# Reading a globin interface through minibinder mutations

The globin surface covered by this minibinder is a patchwork of loops and neighbouring helices, where hydrophobic side chains lie among charged groups and exposed backbone. The binder, 65 residues long, meets it with the first two of its three helices. Every structure and binding effect described here is a computational prediction rather than a measurement.

Target sequence: MEREEAVMLLKCHAFSYDDLSHPKMENGFIGSLRPFRGQLIEENFHELMEILRVLAPELARPSLDREVMACLWGITHMARAWAVEPEGMLRSNNLISDEQVALMEQWLNLLSYAIMVLIEGGGEQEAFWEYHQYVQEEKG

Starting binder: LTEKEKQIIEFAKENLEVKAEQGATEKDGIEMAKSNLWQLRKAMGVKNFDELLNELIEIVEELFG

Each round mutates the current lead, the best-ranked binder so far. Residues belong to the binder unless identified as the target's.

## Helix 2 and the loop before it

What happens when Ser35 to Lys, Asn36 to Met and Gln39 to Asp arrive together in helix 2? All three original residues hydrogen-bond to target Arg34. Asn36 and Gln39 also touch target Phe15, and Gln39 bonds to the backbone of target Ala14.

The variant ranks far worse than the start, with no reliable placement on the target. Lysine may repel the arginine, but the blame cannot be assigned to one mutation.

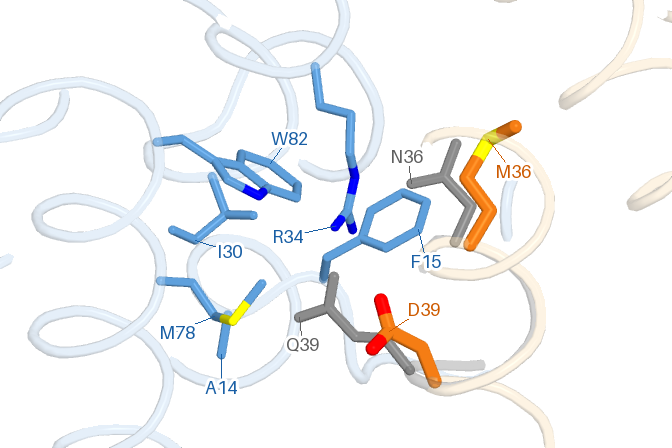
Gln39 to Asp and Asn36 to Met, laid onto the earlier pose near target Phe15 and Arg34, with old side chains gray, new ones orange and target residues blue. Each close-up shows one of several predicted models, with close polar atoms joined by dashes; a bond that most other predictions lack is treated as absent in the text.

How does Asn36 to Met fare alone, replacing the amide that meets target Phe15 and Arg34? It ranks far better and becomes the current lead. Methionine gives up the hydrogen bond but touches both residues, suggesting that a flexible, nonpolar side chain suits the aromatic ring and the arginine's hydrocarbon stem.

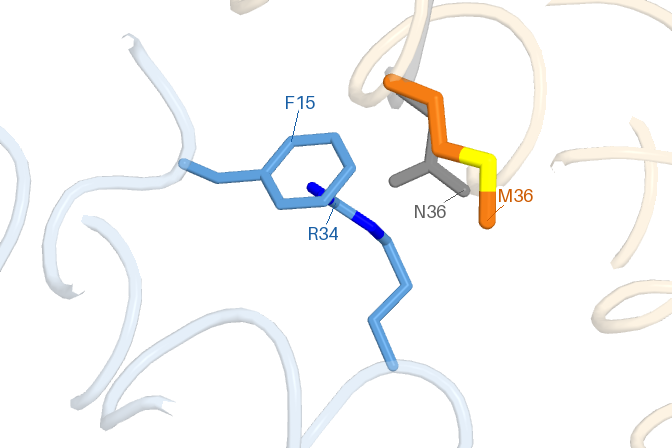
Asn36 to Met beside target Phe15 and Arg34.

Loop residue Ala24 only grazes target Asn93, so what does Ala24 to Val do? It comes out ahead in the prediction and is kept. Valine rests against target Met89 and Asn93, probably filling space that alanine leaves open, although several contacts elsewhere shift too.

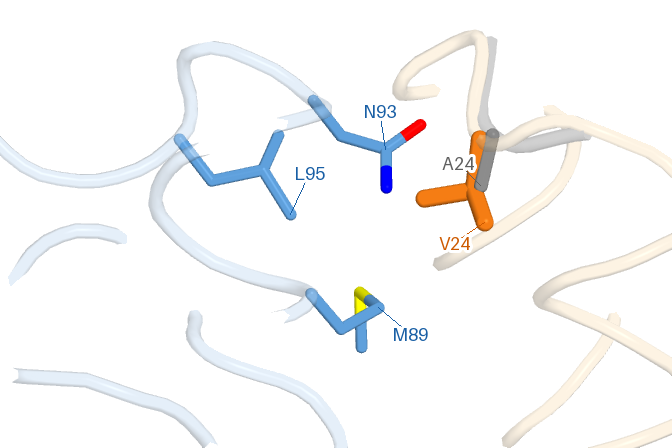
Ala24 to Val near target Met89, Asn93 and Leu95.

What about Met32 to Ala, where helix 2 lies against target Arg34, Trp82 and Met89? The mutation is predicted to be deleterious. Alanine retains only a faint contact with target Met89, so methionine's reach seems to matter for covering this largely hydrophobic patch.

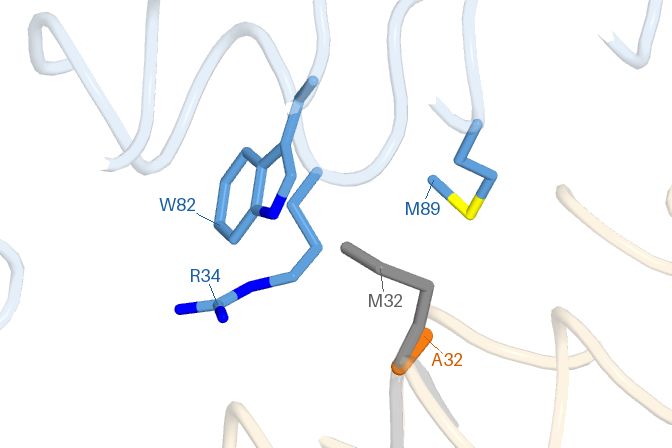
Met32 to Ala facing target Arg34, Trp82 and Met89.

Gln39 now touches target Phe15 and Met78 while hydrogen-bonding to target Arg34 and the Ala14 backbone. What is the effect of Gln39 to Asp by itself?

It underperforms in silico. Aspartate stays against target Phe15 and forms a salt bridge with Arg34, but loses the other two partners. It is shorter and cannot donate a hydrogen bond, a cost the charge pair apparently fails to cover in this design.

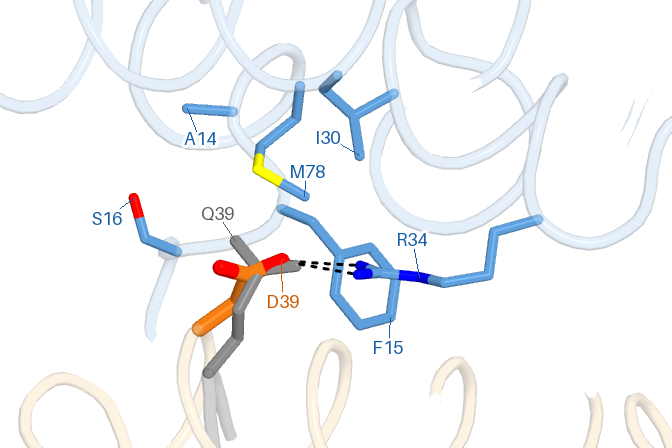
Gln39 to Asp among target Ala14, Phe15, Arg34 and Met78.

## Around the target's Pro35 and Leu20

Can the binder take Gln22 to Trp, Val24 to Ile and Met32 to Leu at once? Gln22, late in helix 1, bonds to the backbone of target Phe36 and touches target Leu95. Val24 meets target Met89 and Asn93, and Met32 covers target Arg34, Trp82 and Met89.

This combination falls far behind in the prediction, and its bound position is uncertain. Added bulk and altered branching could crowd the site, but there are no dependable contacts to check that against.

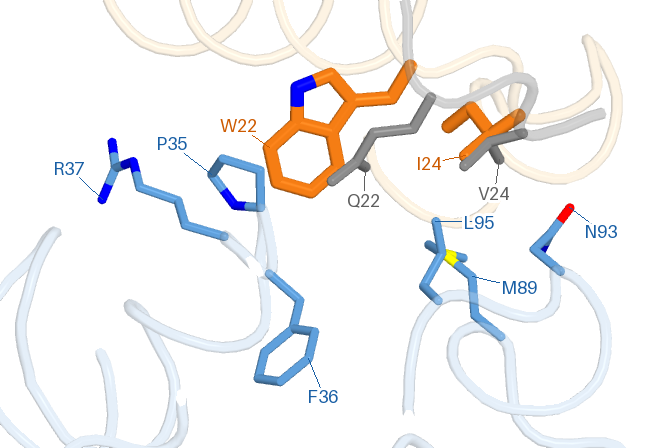
Gln22 to Trp and Val24 to Ile near target Phe36, Met89, Asn93 and Leu95.

In helix 1, Asn15 lies against target Pro35 and bonds to the backbone of target Arg34. How does Asn15 to Arg compare?

It ranks worse. Arginine keeps the proline contact and gains a salt bridge with target Glu26, but the backbone bond disappears, as does one between Thr25 and target Asn93. A charge pair competing with water may be poor compensation.

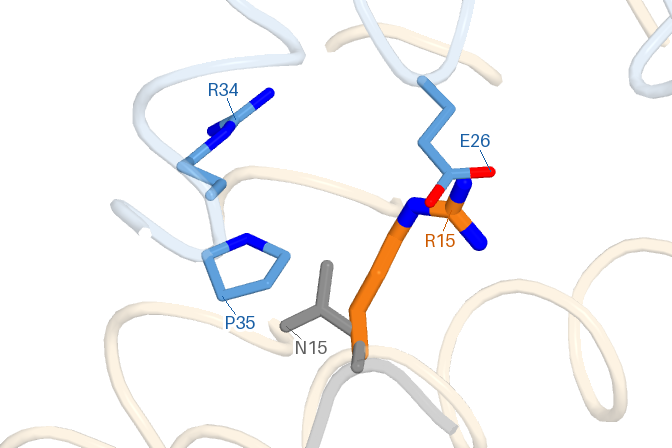
Asn15 to Arg with target Glu26, Arg34 and Pro35.

What follows from Gln7 to Lys, Ile8 to Val and Gln39 to Asn? In helix 1, Gln7 contacts target Leu20 and Ile8 just brushes it, while Gln39 links target Ala14, Phe15, Arg34 and Met78.

The set is predicted to be strongly harmful. Lys7 and Val8 hardly reach the leucine. Asn39 holds target Phe15 and Arg34 but, like aspartate, loses target Ala14 and Met78. Shortening position 39 is a plausible contributor, though this round does not isolate it.

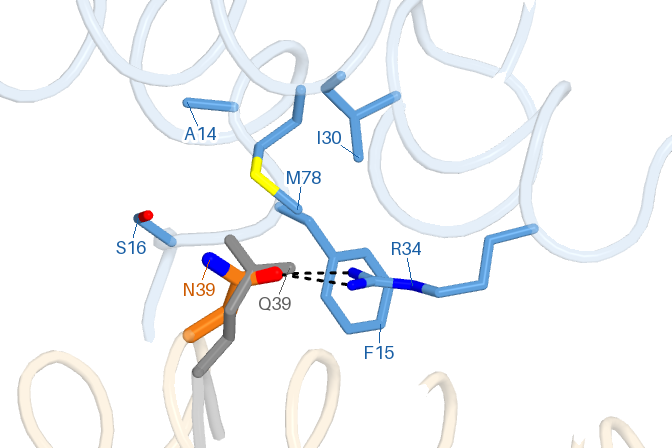
Gln39 to Asn near target Ala14, Phe15, Arg34 and Met78.

Where do Asn15 to Ser, Thr25 to Ile and Met44 to Arg leave the design? Asn15 meets target Pro35 and the Arg34 backbone, the backbone of loop residue Thr25 bonds to target Asn93, and Met44 in helix 2 leans on target Asp18 and Leu20.

The variant ranks far worse. Both hydrogen bonds survive, but Ser15 loses the proline contact. Arg44 keeps its neighbours and adds bonds to the backbone of target Tyr17 and Asp18. The contacts do not readily explain so large a drop, although placing a charge beside leucine may be costly.

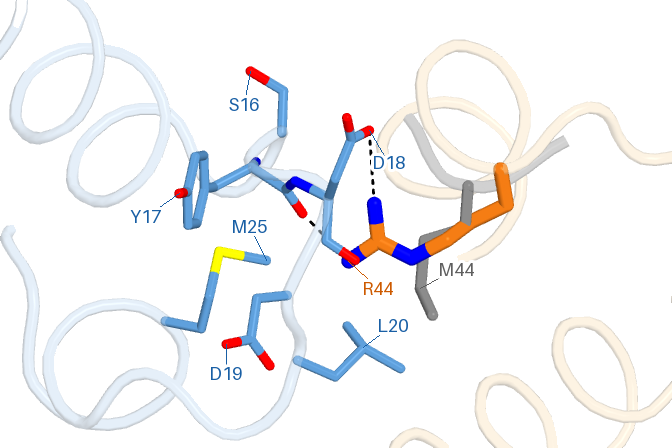
Met44 to Arg beside target Tyr17, Asp18 and Leu20.

Lys19 stretches from helix 1 across target Arg34 and Pro35. What does Lys19 to Ser change?

It outperforms the current lead in silico and takes its place. Serine only skims target Pro35 and Met89, while Met32 gains contact with that proline. Removing a positive charge near target Arg34 may help, as may freeing some room.

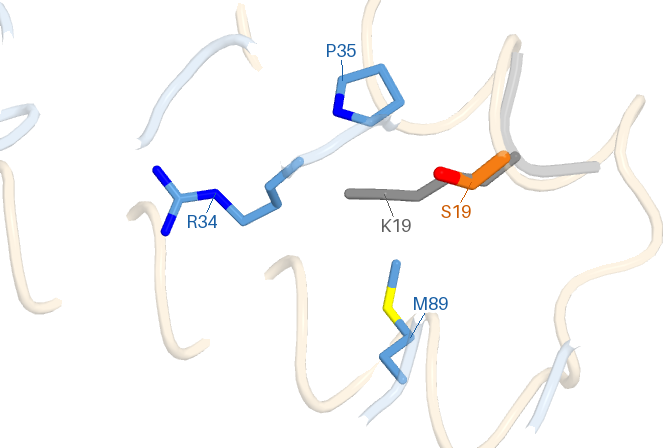
Lys19 to Ser near target Arg34, Pro35 and Met89.

## The target's Phe15 loop and the interface rim

Does Lys47 to Glu matter, at a loop position with no lasting target contact? The charge reversal is predicted to be neutral and is not carried forward. Glutamate finds no steady partner either, which probably explains the indifference.

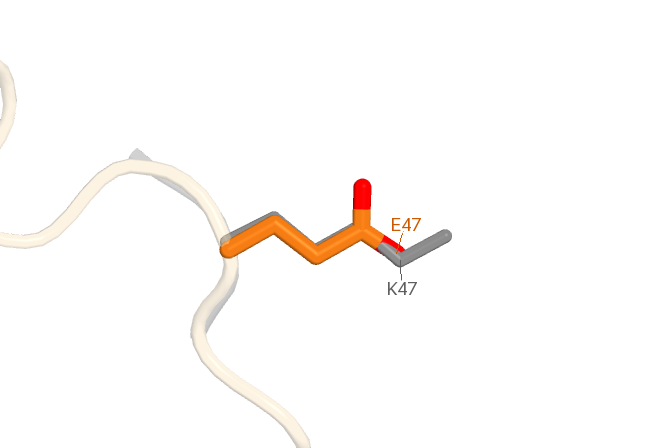
Lys47 to Glu, with no target residue close enough to draw.

How about Phe11 to Trp, where helix 1 presses a ring against target Phe15, Leu20 and Glu26? This one comes out behind in the prediction. Tryptophan has the same neighbours, but Val24 loses target Met89 and Met32 loses target Pro35. The larger ring may alter how the binder sits.

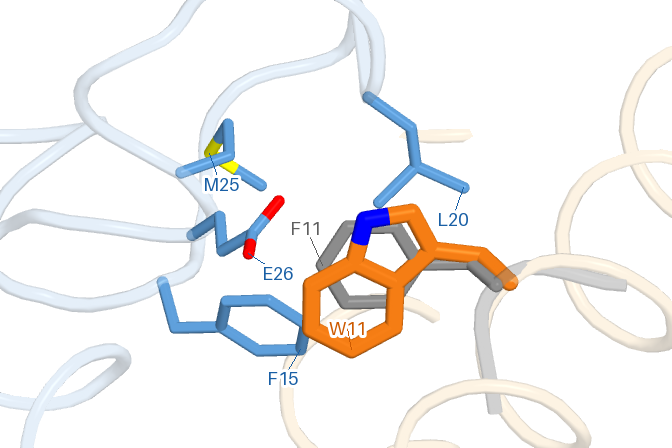
Phe11 to Trp among target Phe15, Leu20, Met25 and Glu26.

What do Ser19 to Ala, Gln39 to Asp and Ala43 to Pro add up to? Ser19 lightly touches target Pro35 and Met89, Gln39 engages target Ala14, Phe15 and Arg34, and Ala43, late in helix 2, meets target Ser16 and Tyr17.

Together they rank about the same, so the current lead stays. Ala19 grazes target Pro35, Asp39 again trades the backbone bond for a salt bridge with target Arg34, and Pro43 contacts target Ser16 and Asp18. Since aspartate alone ranks worse in an earlier lead, its companions may be offsetting a cost.

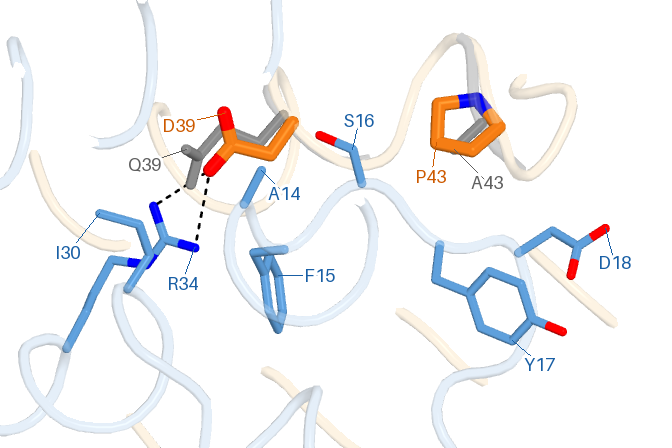
Gln39 to Asp and Ala43 to Pro near target Phe15, Ser16, Asp18 and Arg34.

Leu40 in helix 2 sits against target Phe15 and Leu20. How is Leu40 to Tyr received?

It is predicted to be highly deleterious. Tyrosine touches the same pair and Ala43 loses target Tyr17, a small change for such a large effect. Perhaps the rigid ring and polar hydroxyl fit poorly in this hydrophobic space.

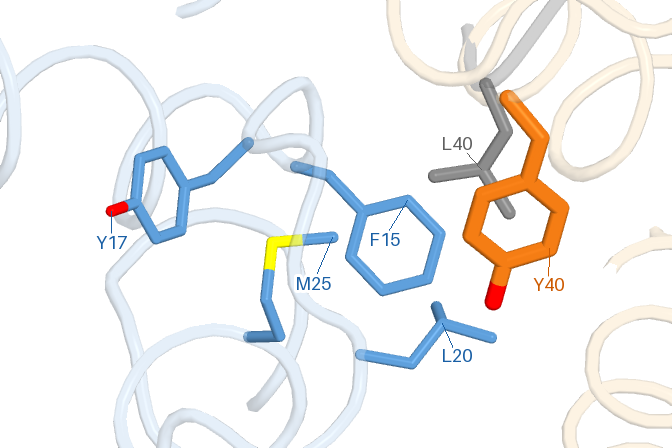
Leu40 to Tyr beside target Phe15, Tyr17, Leu20 and Met25.

And Ala43 to Trp, replacing the methyl group next to target Ser16 and Tyr17? The design underperforms in silico. Tryptophan keeps target Ser16 and reaches target Glu67, but contacts with target Tyr17, Trp82 and Met89 are lost from positions 43, 32 and 24, respectively. This spot seems to prefer something compact.

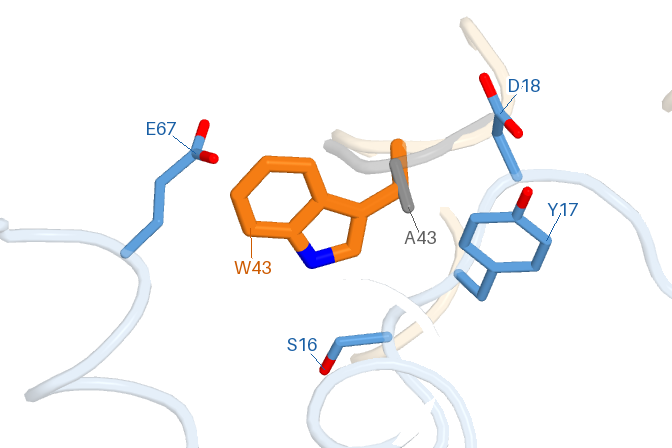
Ala43 to Trp near target Ser16, Tyr17 and Glu67.

What comes of combining Ile8 to Val, Ala43 to Pro and Phe49 to Tyr? Ile8 brushes target Leu20, Ala43 adjoins target Ser16 and Tyr17, and Phe49 in helix 3 has no persistent target contact.

The trio is predicted to be beneficial, and all three are kept. Val8 remains marginal, Tyr49 stays off the interface, and Pro43 rests on target Ser16 and Asp18. Proline's small ring may suit this helix end, but no mutation can take the credit alone.

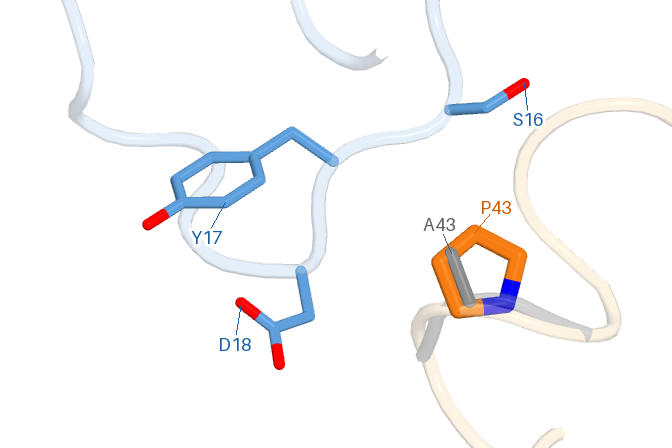
Ala43 to Pro beside target Ser16, Tyr17 and Asp18.

## The interface as a whole

That variant is the best overall and ranks far better than the start. It carries Ile8 to Val, Lys19 to Ser, Ala24 to Val, Asn36 to Met, Ala43 to Pro and Phe49 to Tyr.

Final binder: LTEKEKQVIEFAKENLEVSAEQGVTEKDGIEMAKSMLWQLRKPMGVKNYDELLNELIEIVEELFG

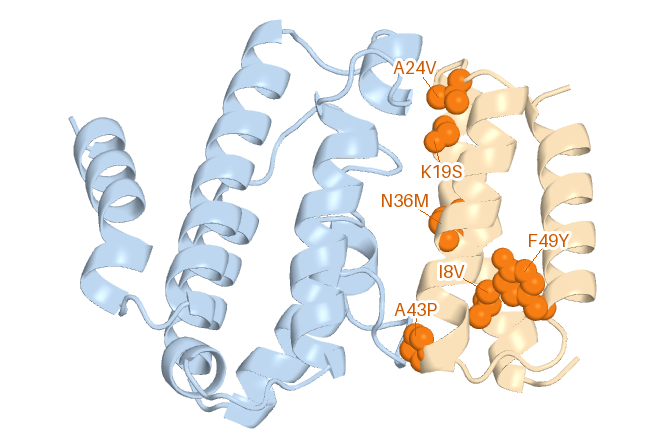
The final complex, with the target pale blue, the binder pale orange and side chains that differ from the start as orange spheres.

The predictions favor nonpolar side chains of the right size on two patches. Phe11, Met36 and Leu40 surround target Phe15, with Met44 nearby on target Leu20. Val24 and Met32 cover target Met89, with the methionine also reaching target Trp82. Met36 gives the largest gain traceable to one mutation.

Around these patches, the favored design uses neutral polar groups: Gln39 spans target Arg34 and the Ala14 backbone, Ser35 bonds to the same arginine, Gln22 bonds to the backbone of target Phe36, and Asn15 lies against target Pro35. Compact residues are preferred at positions 19 and 43.

The changes to avoid, by these predictions, are larger aromatics at positions 11, 40 and 43, and trimming Met32 to alanine. Shortening Gln39 at best breaks even alongside other mutations, and new salt bridges from positions 15 and 39 bring no predicted gain where they replace a hydrogen bond to the target's backbone.